# Editing a minibinder against a Vagococcus DUF2969 protein

Our target was the DUF2969 domain-containing protein from Vagococcus.

Target sequence: MKKNKSVEVELNEVTVQRNGEMVTIYQLTSGKTVIGEITELSENKFQVSSGTSFNLFTKSIDSGCEELLRYWNLTN

Starting binder sequence: SPEEKEAEVDIDAESEEEILSKIKGADFVRVKIKDSSESIRKVKRLFKGFNLFFVRSEDSFFVIADRLN

Predicted complex (target, then binder):
């Protein structure tokens, strides 16, 4: 049987400039590893990405975080 | 999995019986939790068979639990 894991992750807000606009990004990390990013497009629209192959939209930061962790757990 | 079951619990507000009942058939659980040693120990004890992700931000702390195969 696989031994269960307990993983500490951080969700950090970063504001960056893209195409002359300030964009808020939430980066989900475990230690030095970046699990993924959640980009705020509007109040209720967030783009959730990990690498080049995982990308979807959610209506909240919390949902975005859940989708990233679900994806991460399937691939690691 | 074609049919994942999700649940949501509050470690600090619900009884152990309620929590265990809710997670018995669940594959993915969102856990509301205080950032305290007692609460962290409780979630680790009750969620045997899950991978636990302790998510911390500037303003929040919660756990995502995903069931082992």
């Amino acid at each position: 049987m696989k031994k269960n894991k307990s993983v500490e992750v951080e969700l950090n807000e970063v504001t960056v400039q893209r195409n002359g606009e300030m964009v808020t990004i939430y980066q989900l990390t475990s230690g030095k590893t970046v699990i993924g990013e959640i980009t705020e497009l509007s109040e209720n629209k967030f783009q959730v990405s990990s690498g080049t192959s995982f990308n979807l939209f959610t209506k909240s930061i919390d949902s975005g975080c859940e989708e990233l962790l679900r994806y991460w757990n399937l691939t690691n | 999995s074609p049919e994942e079951k999700e649940a949501e619990v509050d470690i600090d507000a619900e009884s152990e019986e309620e929590i265990l009942s809710k997670i018995k058939g669940a594959d993915f659980v969102r856990v509301k939790i205080k950032d305290s040693s007692e609460s962290i120990r409780k979630v680790k004890r009750l969620f045997k068979g899950f991978n636990l992700f302790f998510v911390r931000s500037e303003d929040s702390f919660f756990v995502i639990a995903d069931r082992l195969n």

Every structure and outcome here came from computation, and no affinity was measured.

## 1. F28->E and D66->T

We began with F28->E and D66->T. The binder's F28 rested against target E66 and R70, while its D66 hydrogen-bonded to target N73. The pair was predicted to impair binding, so the starting sequence remained our working design.

T66 kept the hydrogen bond. E28 formed a salt bridge with R70 but also sat near the negative E66, and hydrogen bonds to target N4 and K5 disappeared elsewhere. Charge repulsion may have contributed, although neither edit was tested alone.

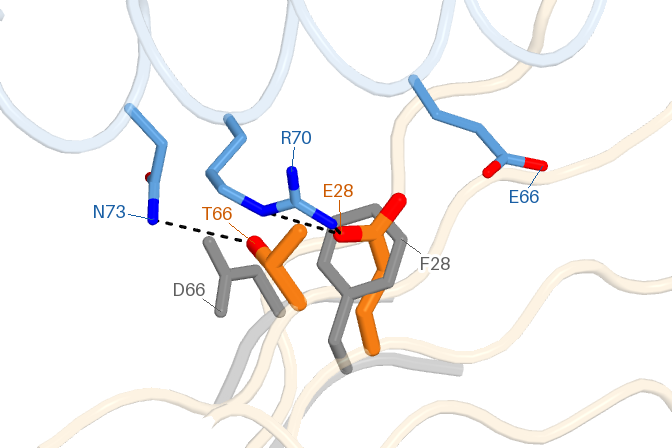
F28->E and D66->T near target E66, R70 and N73, with old side chains gray, new ones orange and target residues blue. Only one of the repeated predictions is pictured each time, with dashes for its possible hydrogen bonds; the text counts only contacts that most of the models share.

## 2. K32->Y

Next came K32->Y, on the binder's second strand, where the lysine had no lasting contact with the target. Predicted binding was essentially unchanged, and we kept lysine. Tyrosine found no partner either, suggesting that this position lay outside the interface.

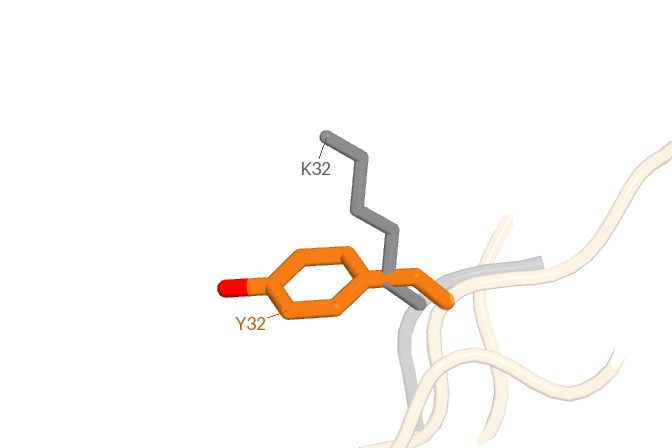
K32->Y, with no target residue near enough to draw.

## 3. F54->V and R56->Q

The edits F54->V and R56->Q took us to the binder's third strand, which paired with a target strand. F54 made backbone hydrogen bonds with target V7 and V9 and touched S6 and E8; R56 made backbone bonds with target V9 and L11. This variant was inferior by the score and was dropped.

The strand pairing survived, but V54 no longer reached S6, which binder L52 now touched, and binder F50 lost its bond to target N4. Backbone pairing alone apparently did not settle the outcome.

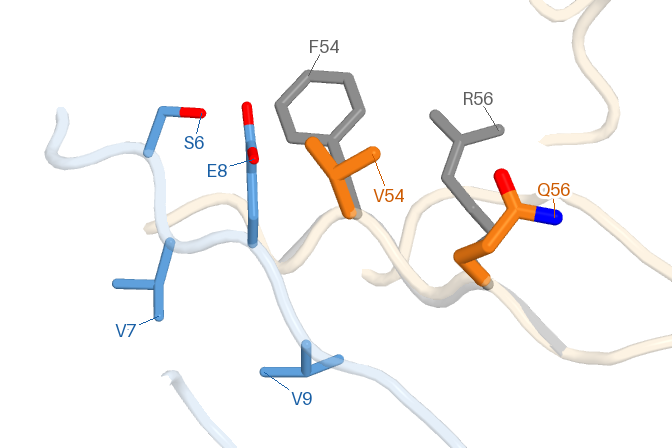
F54->V and R56->Q beside target S6, V7, E8 and V9.

## 4. F28->E and F53->M

F28->E returned, this time with F53->M. Binder F28 lay against target E66 and R70, and F53 nestled among target V7, L69, W72 and N73. The variant was expected to be a far weaker binder, and we left it behind.

It could not be placed reliably on the target. Perhaps flexible methionine could not replace a ring that spanned the target's strand and helix, though E28 may also have hurt.

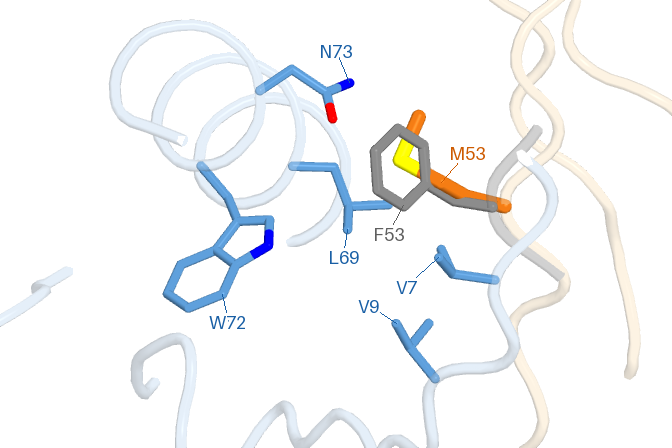
F53->M among target V7, V9, L69, W72 and N73.

## 5. V55->L

What about adding a single carbon? V55->L changed a third-strand valine that touched target V9 and C65. It was predicted to impair binding severely, so valine stayed.

Leucine kept both neighbors and also reached target L28, yet binder F50 lost its bond to target N4, and binder D66 its packing against target N73. The larger side chain may have wedged the partners out of alignment.

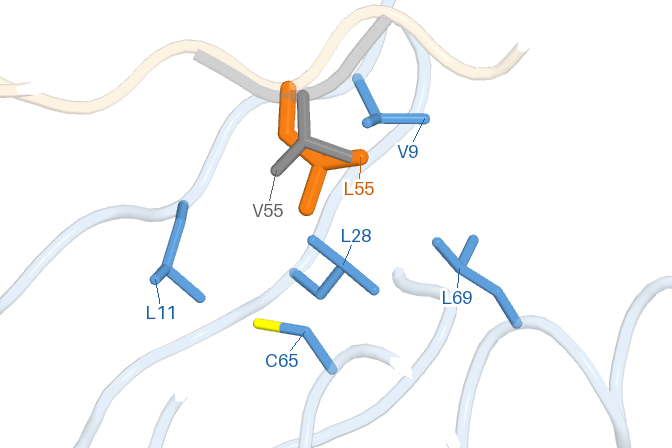
V55->L near target V9, L11, L28, C65 and L69.

## 6. K48->P and N51->D

Then came K48->P and N51->D. Binder K48 sat in a loop without a regular partner. N51, on the third strand, leaned against target K5 and hydrogen-bonded to its backbone and to target N73. The pair was predicted to improve binding and entered the working design.

D51 retained those contacts and added a salt bridge with K5, while P48 grazed target N4. A stiffer loop or an acid near the target's lysine-rich end could have helped; this variant did not separate the two.

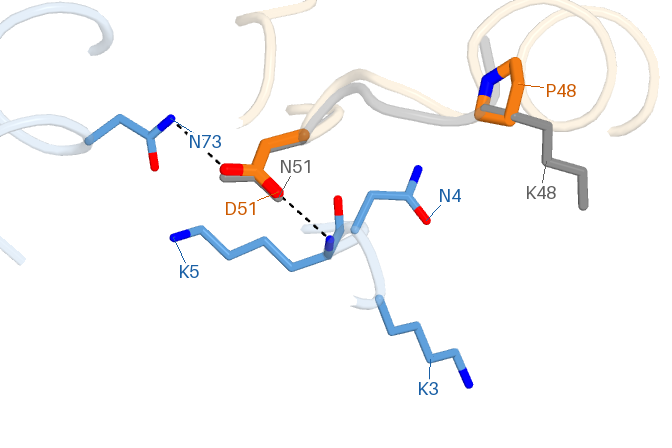
N51->D and K48->P beside target K3, N4, K5 and N73.

## 7. R56->M and D66->E

We next tried R56->M with D66->E. In the working design, binder R56 now formed a salt bridge with target E8, and D66 hydrogen-bonded to target N73. By the score, the variant was far inferior, and neither edit was kept.

M56 touched E8 without pairing charges, while the new glutamate still bonded to N73. Elsewhere, binder E6 approached target E66, and binder F62 left target C65. A poorer charge balance was one plausible cause.

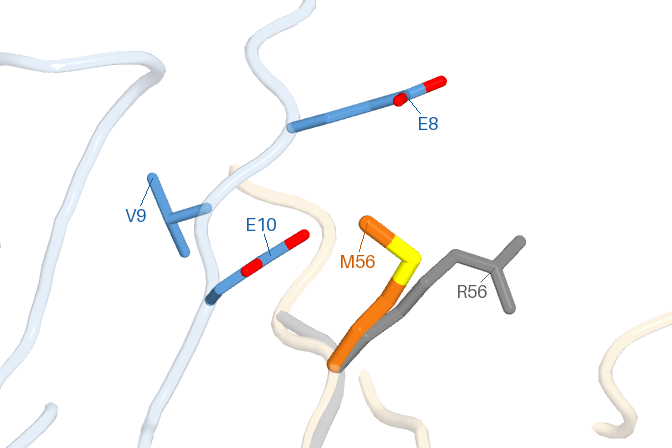
R56->M beside target E8, V9 and E10.

## 8. E4->D

E4->D shortened a binder loop residue that formed a salt bridge with target R70. The two designs were comparable by the score, so E4 remained. Aspartate made the same bridge, suggesting that either length could deliver the charge.

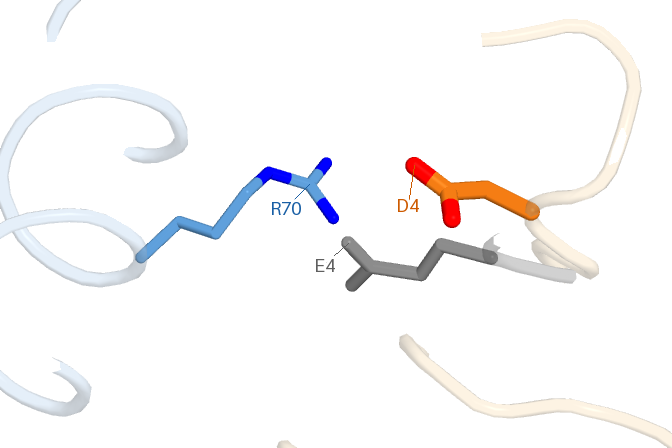
E4->D next to target R70.

## 9. F53->Q and L68->R

Here the edits were F53->Q and L68->R. Binder F53 contacted target V7, L69, W72 and N73, and L68, in the binder's tail, touched target N4. Together they were predicted to impair binding greatly and were discarded.

No dependable bound arrangement emerged. Polar glutamine probably suited that largely hydrophobic patch poorly, and arginine may have been unwelcome near the target's lysines.

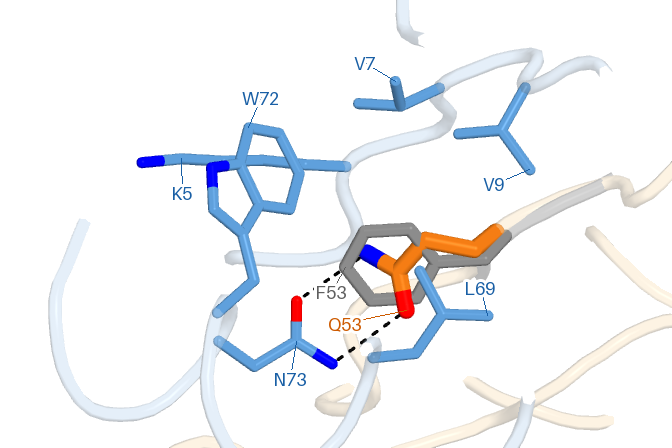
F53->Q amid target K5, V7, V9, L69, W72 and N73.

## 10. F28->G and L68->F

F28->G removed the binder's ring from target E66 and R70, while L68->F enlarged the residue touching target N4. This variant was expected to be a weaker binder, and the working design stood.

F68 reached target K2 as well as N4, but glycine made no persistent contact, and binder E6 came near the like-charged target E66. Uncovering the target helix may have cost more than any gain at the tail.

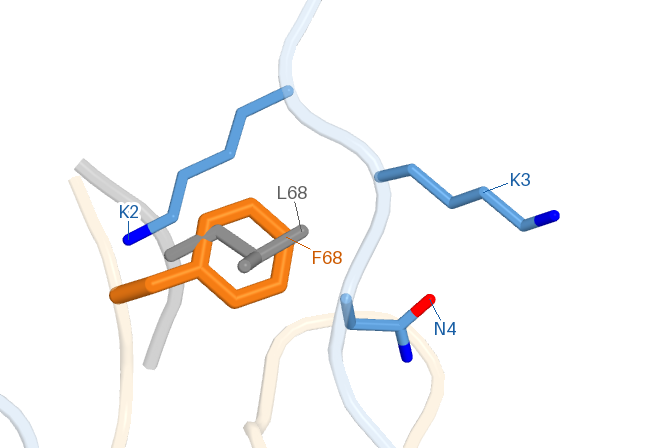
L68->F beside target K2, K3 and N4.

## 11. F47->T and R56->I

We turned to F47->T and R56->I. The binder's loop residue F47 only brushed target N4; R56 bridged to target E8 and made backbone bonds with V9 and L11. The result was far inferior by the score and was set aside.

With its placement uncertain, contacts could not explain why. Removing F47 might have disturbed the binder's own fold, or losing the arginine's charge might have mattered.

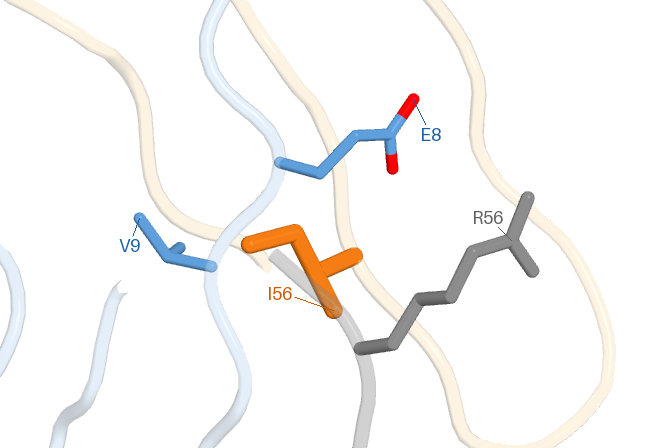
R56->I near target E8 and V9, with the variant laid onto the earlier design's pose.

## 12. D51->S

D51->S replaced the binder aspartate that held target K5 and N73. Predicted binding hardly moved, and D51 stayed.

Serine kept only the N73 hydrogen bond. The neighboring binder loop gained contacts with target K2, K3 and N4, while some others were lost. The K5 salt bridge thus appeared dispensable, perhaps because the loop compensated.

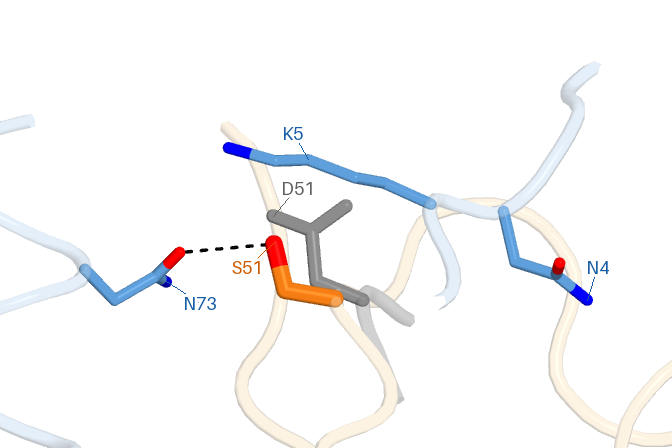
D51->S near target N4, K5 and N73.

## 13. E6->D and F50->V

Our next pair was E6->D and F50->V. E6, on the binder's first strand, formed a salt bridge with target R70, and F50's backbone bonded to target N4. A much weaker binder was expected from this sequence, so we kept neither edit.

Both interactions persisted, but D6 sat near target E66, and binder L68 lost touch with N4. Repulsion or lost internal support from the ring could have contributed, though the contacts hardly explained so large a drop.

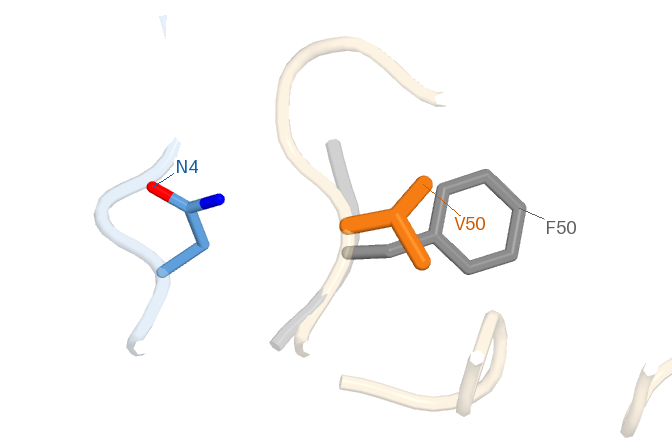
F50->V next to target N4.

## 14. F62->W

On the binder's fourth strand, F62->W enlarged a ring that rested on target C65. The variant was superior by the score and became the working design.

Tryptophan made glancing contacts with target L11, D62 and C65. Binder P48 gained a backbone bond to target N4, while binder V55 lost contact with C65. Broader coverage may have helped, but such light contacts offered only a partial explanation.

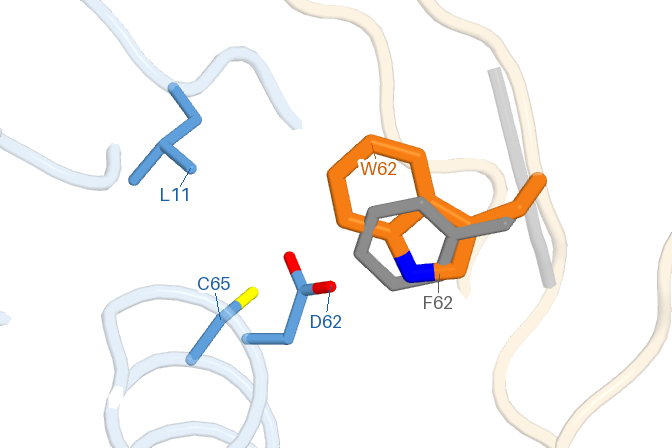
F62->W beside target L11, D62 and C65.

## 15. D66->L and L68->I

Farther along the binder came D66->L and L68->I. D66 hydrogen-bonded to target N73, and L68 lay against target N4. This variant was expected to be a stronger binder, and both edits were carried forward.

L66 traded the hydrogen bond for packing against N73, and I68 still touched N4. Binder N69 gained a backbone bond to target K2 as P48 lost its bond to N4. A nonpolar surface may have suited the target helix, or the tail may have settled better.

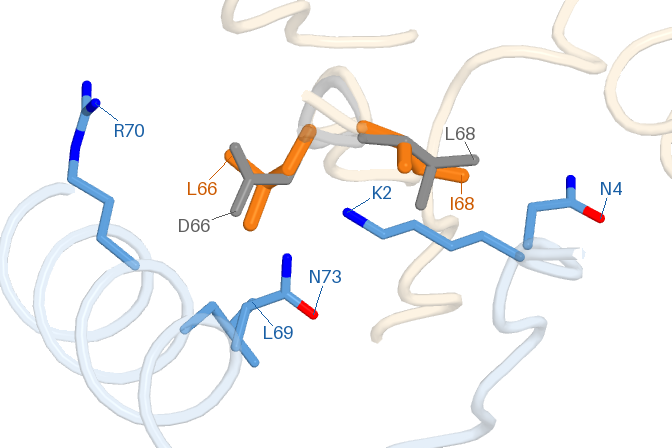
L68->I and D66->L with target K2, N4, L69, R70 and N73.

## 16. R56->Y

R56->Y edited a binder residue that, by this stage, made only backbone bonds with target V9 and L11. It was predicted neither to improve nor to impair binding appreciably, and arginine remained. Tyrosine preserved those bonds and lay against target E8, so a positive charge seemed unnecessary in this design.

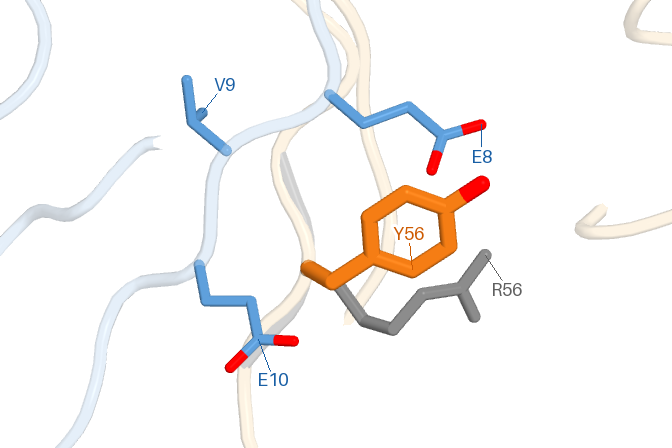
R56->Y alongside target E8, V9 and E10.

## 17. E4->P and F28->L

We then combined E4->P with F28->L. Binder E4 paired with target R70, and F28 covered target E66 and R70. The variant came out about level by the score and was not adopted.

Proline scarcely reached R70, but L28 covered both target residues, and binder L66 gained contacts with target L69 and R70. Leucine apparently could substitute for the ring, and the extra packing may have offset the lost salt bridge.

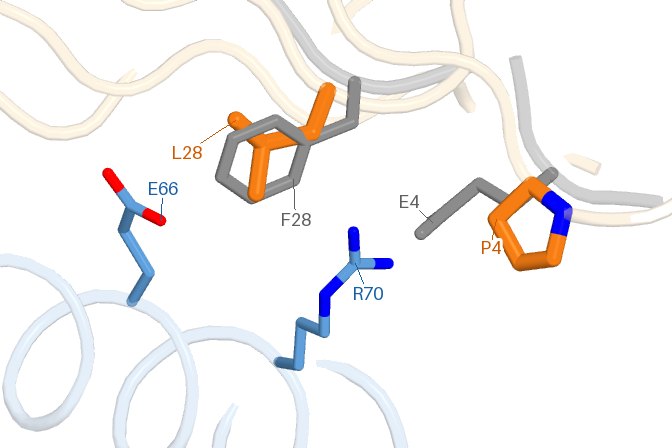
F28->L and E4->P near target E66 and R70.

## 18. D51->R and L66->F

D51->R reversed the binder's charge beside target K5 and N73, while L66->F enlarged another neighbor of N73. Binding was expected to be similar, leaving the working design unchanged.

R51 lost the K5 salt bridge but bonded to the backbone of target N76, and F66 spread across target L69, R70 and N73. Binder E6 and F28 lost their contacts with R70. Gains and losses may have cancelled.

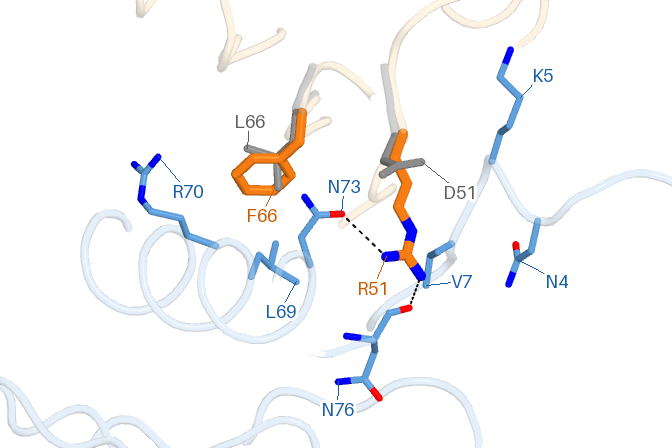
D51->R and L66->F among target residues including K5, L69, R70, N73 and N76.

## 19. F50->T and F53->H

F50->T and F53->H replaced two phenylalanines on the binder's third strand. F50's backbone bonded to target N4, and F53 sat among target V7, L69, W72 and N73. The pair was predicted to impair binding sharply and was dropped.

The model gave no trustworthy complex. Histidine was perhaps too small and polar for the patch, although losing F50 could also have mattered.

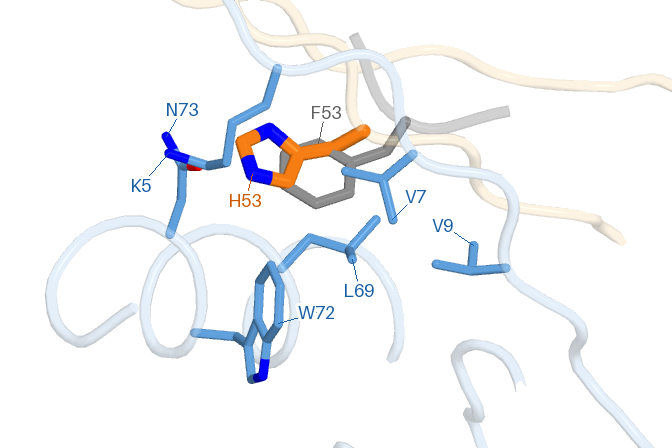
F53->H near target K5, V7, V9, L69, W72 and N73, with the variant overlaid on the earlier design's pose.

## What the predictions favored

The best design carried K48->P, N51->D, F62->W, D66->L and L68->I. It had a confidently modelled interface and was far superior to the start by the score.

Final sequence: SPEEKEAEVDIDAESEEEILSKIKGADFVRVKIKDSSESIRKVKRLFPGFDLFFVRSEDSFWVIALRIN

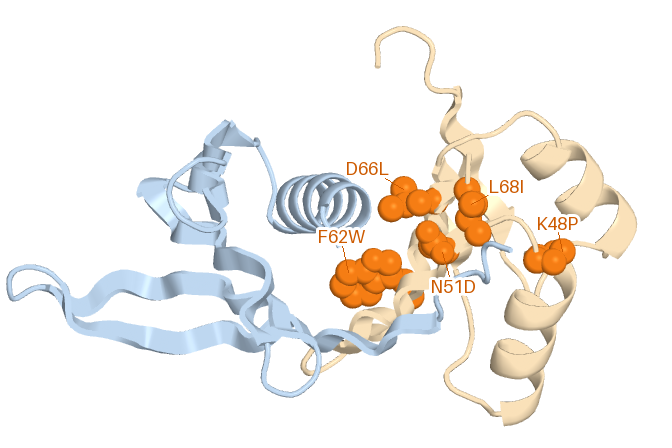
The final complex, with the target pale blue, the binder pale orange and side chains that differ from the start as orange spheres.

So what did this target want? The predictions favored a binder strand whose positions 52, 54 and 56 paired with the target's backbone from K5 to L11. Along it, they favored phenylalanine at 53, between the target's strand and helix, and compact valine at 55.

Facing the helix, they favored tryptophan at binder position 62 and substantial nonpolar side chains, leucine or phenylalanine, at 28 and 66. Binder E4 and E6 complemented target R70, and binder R30 complemented target E66. Binder positions 4 and 51 tolerated varied chemistry, while P48 and I68 were favored only as parts of pairs.

The predictions argued against leucine at binder position 55. With less certainty, because these edits came paired, they also argued against methionine or polar residues at 53, glycine at 28, removing the rings at 47 and 50, and bringing acids close to target E66.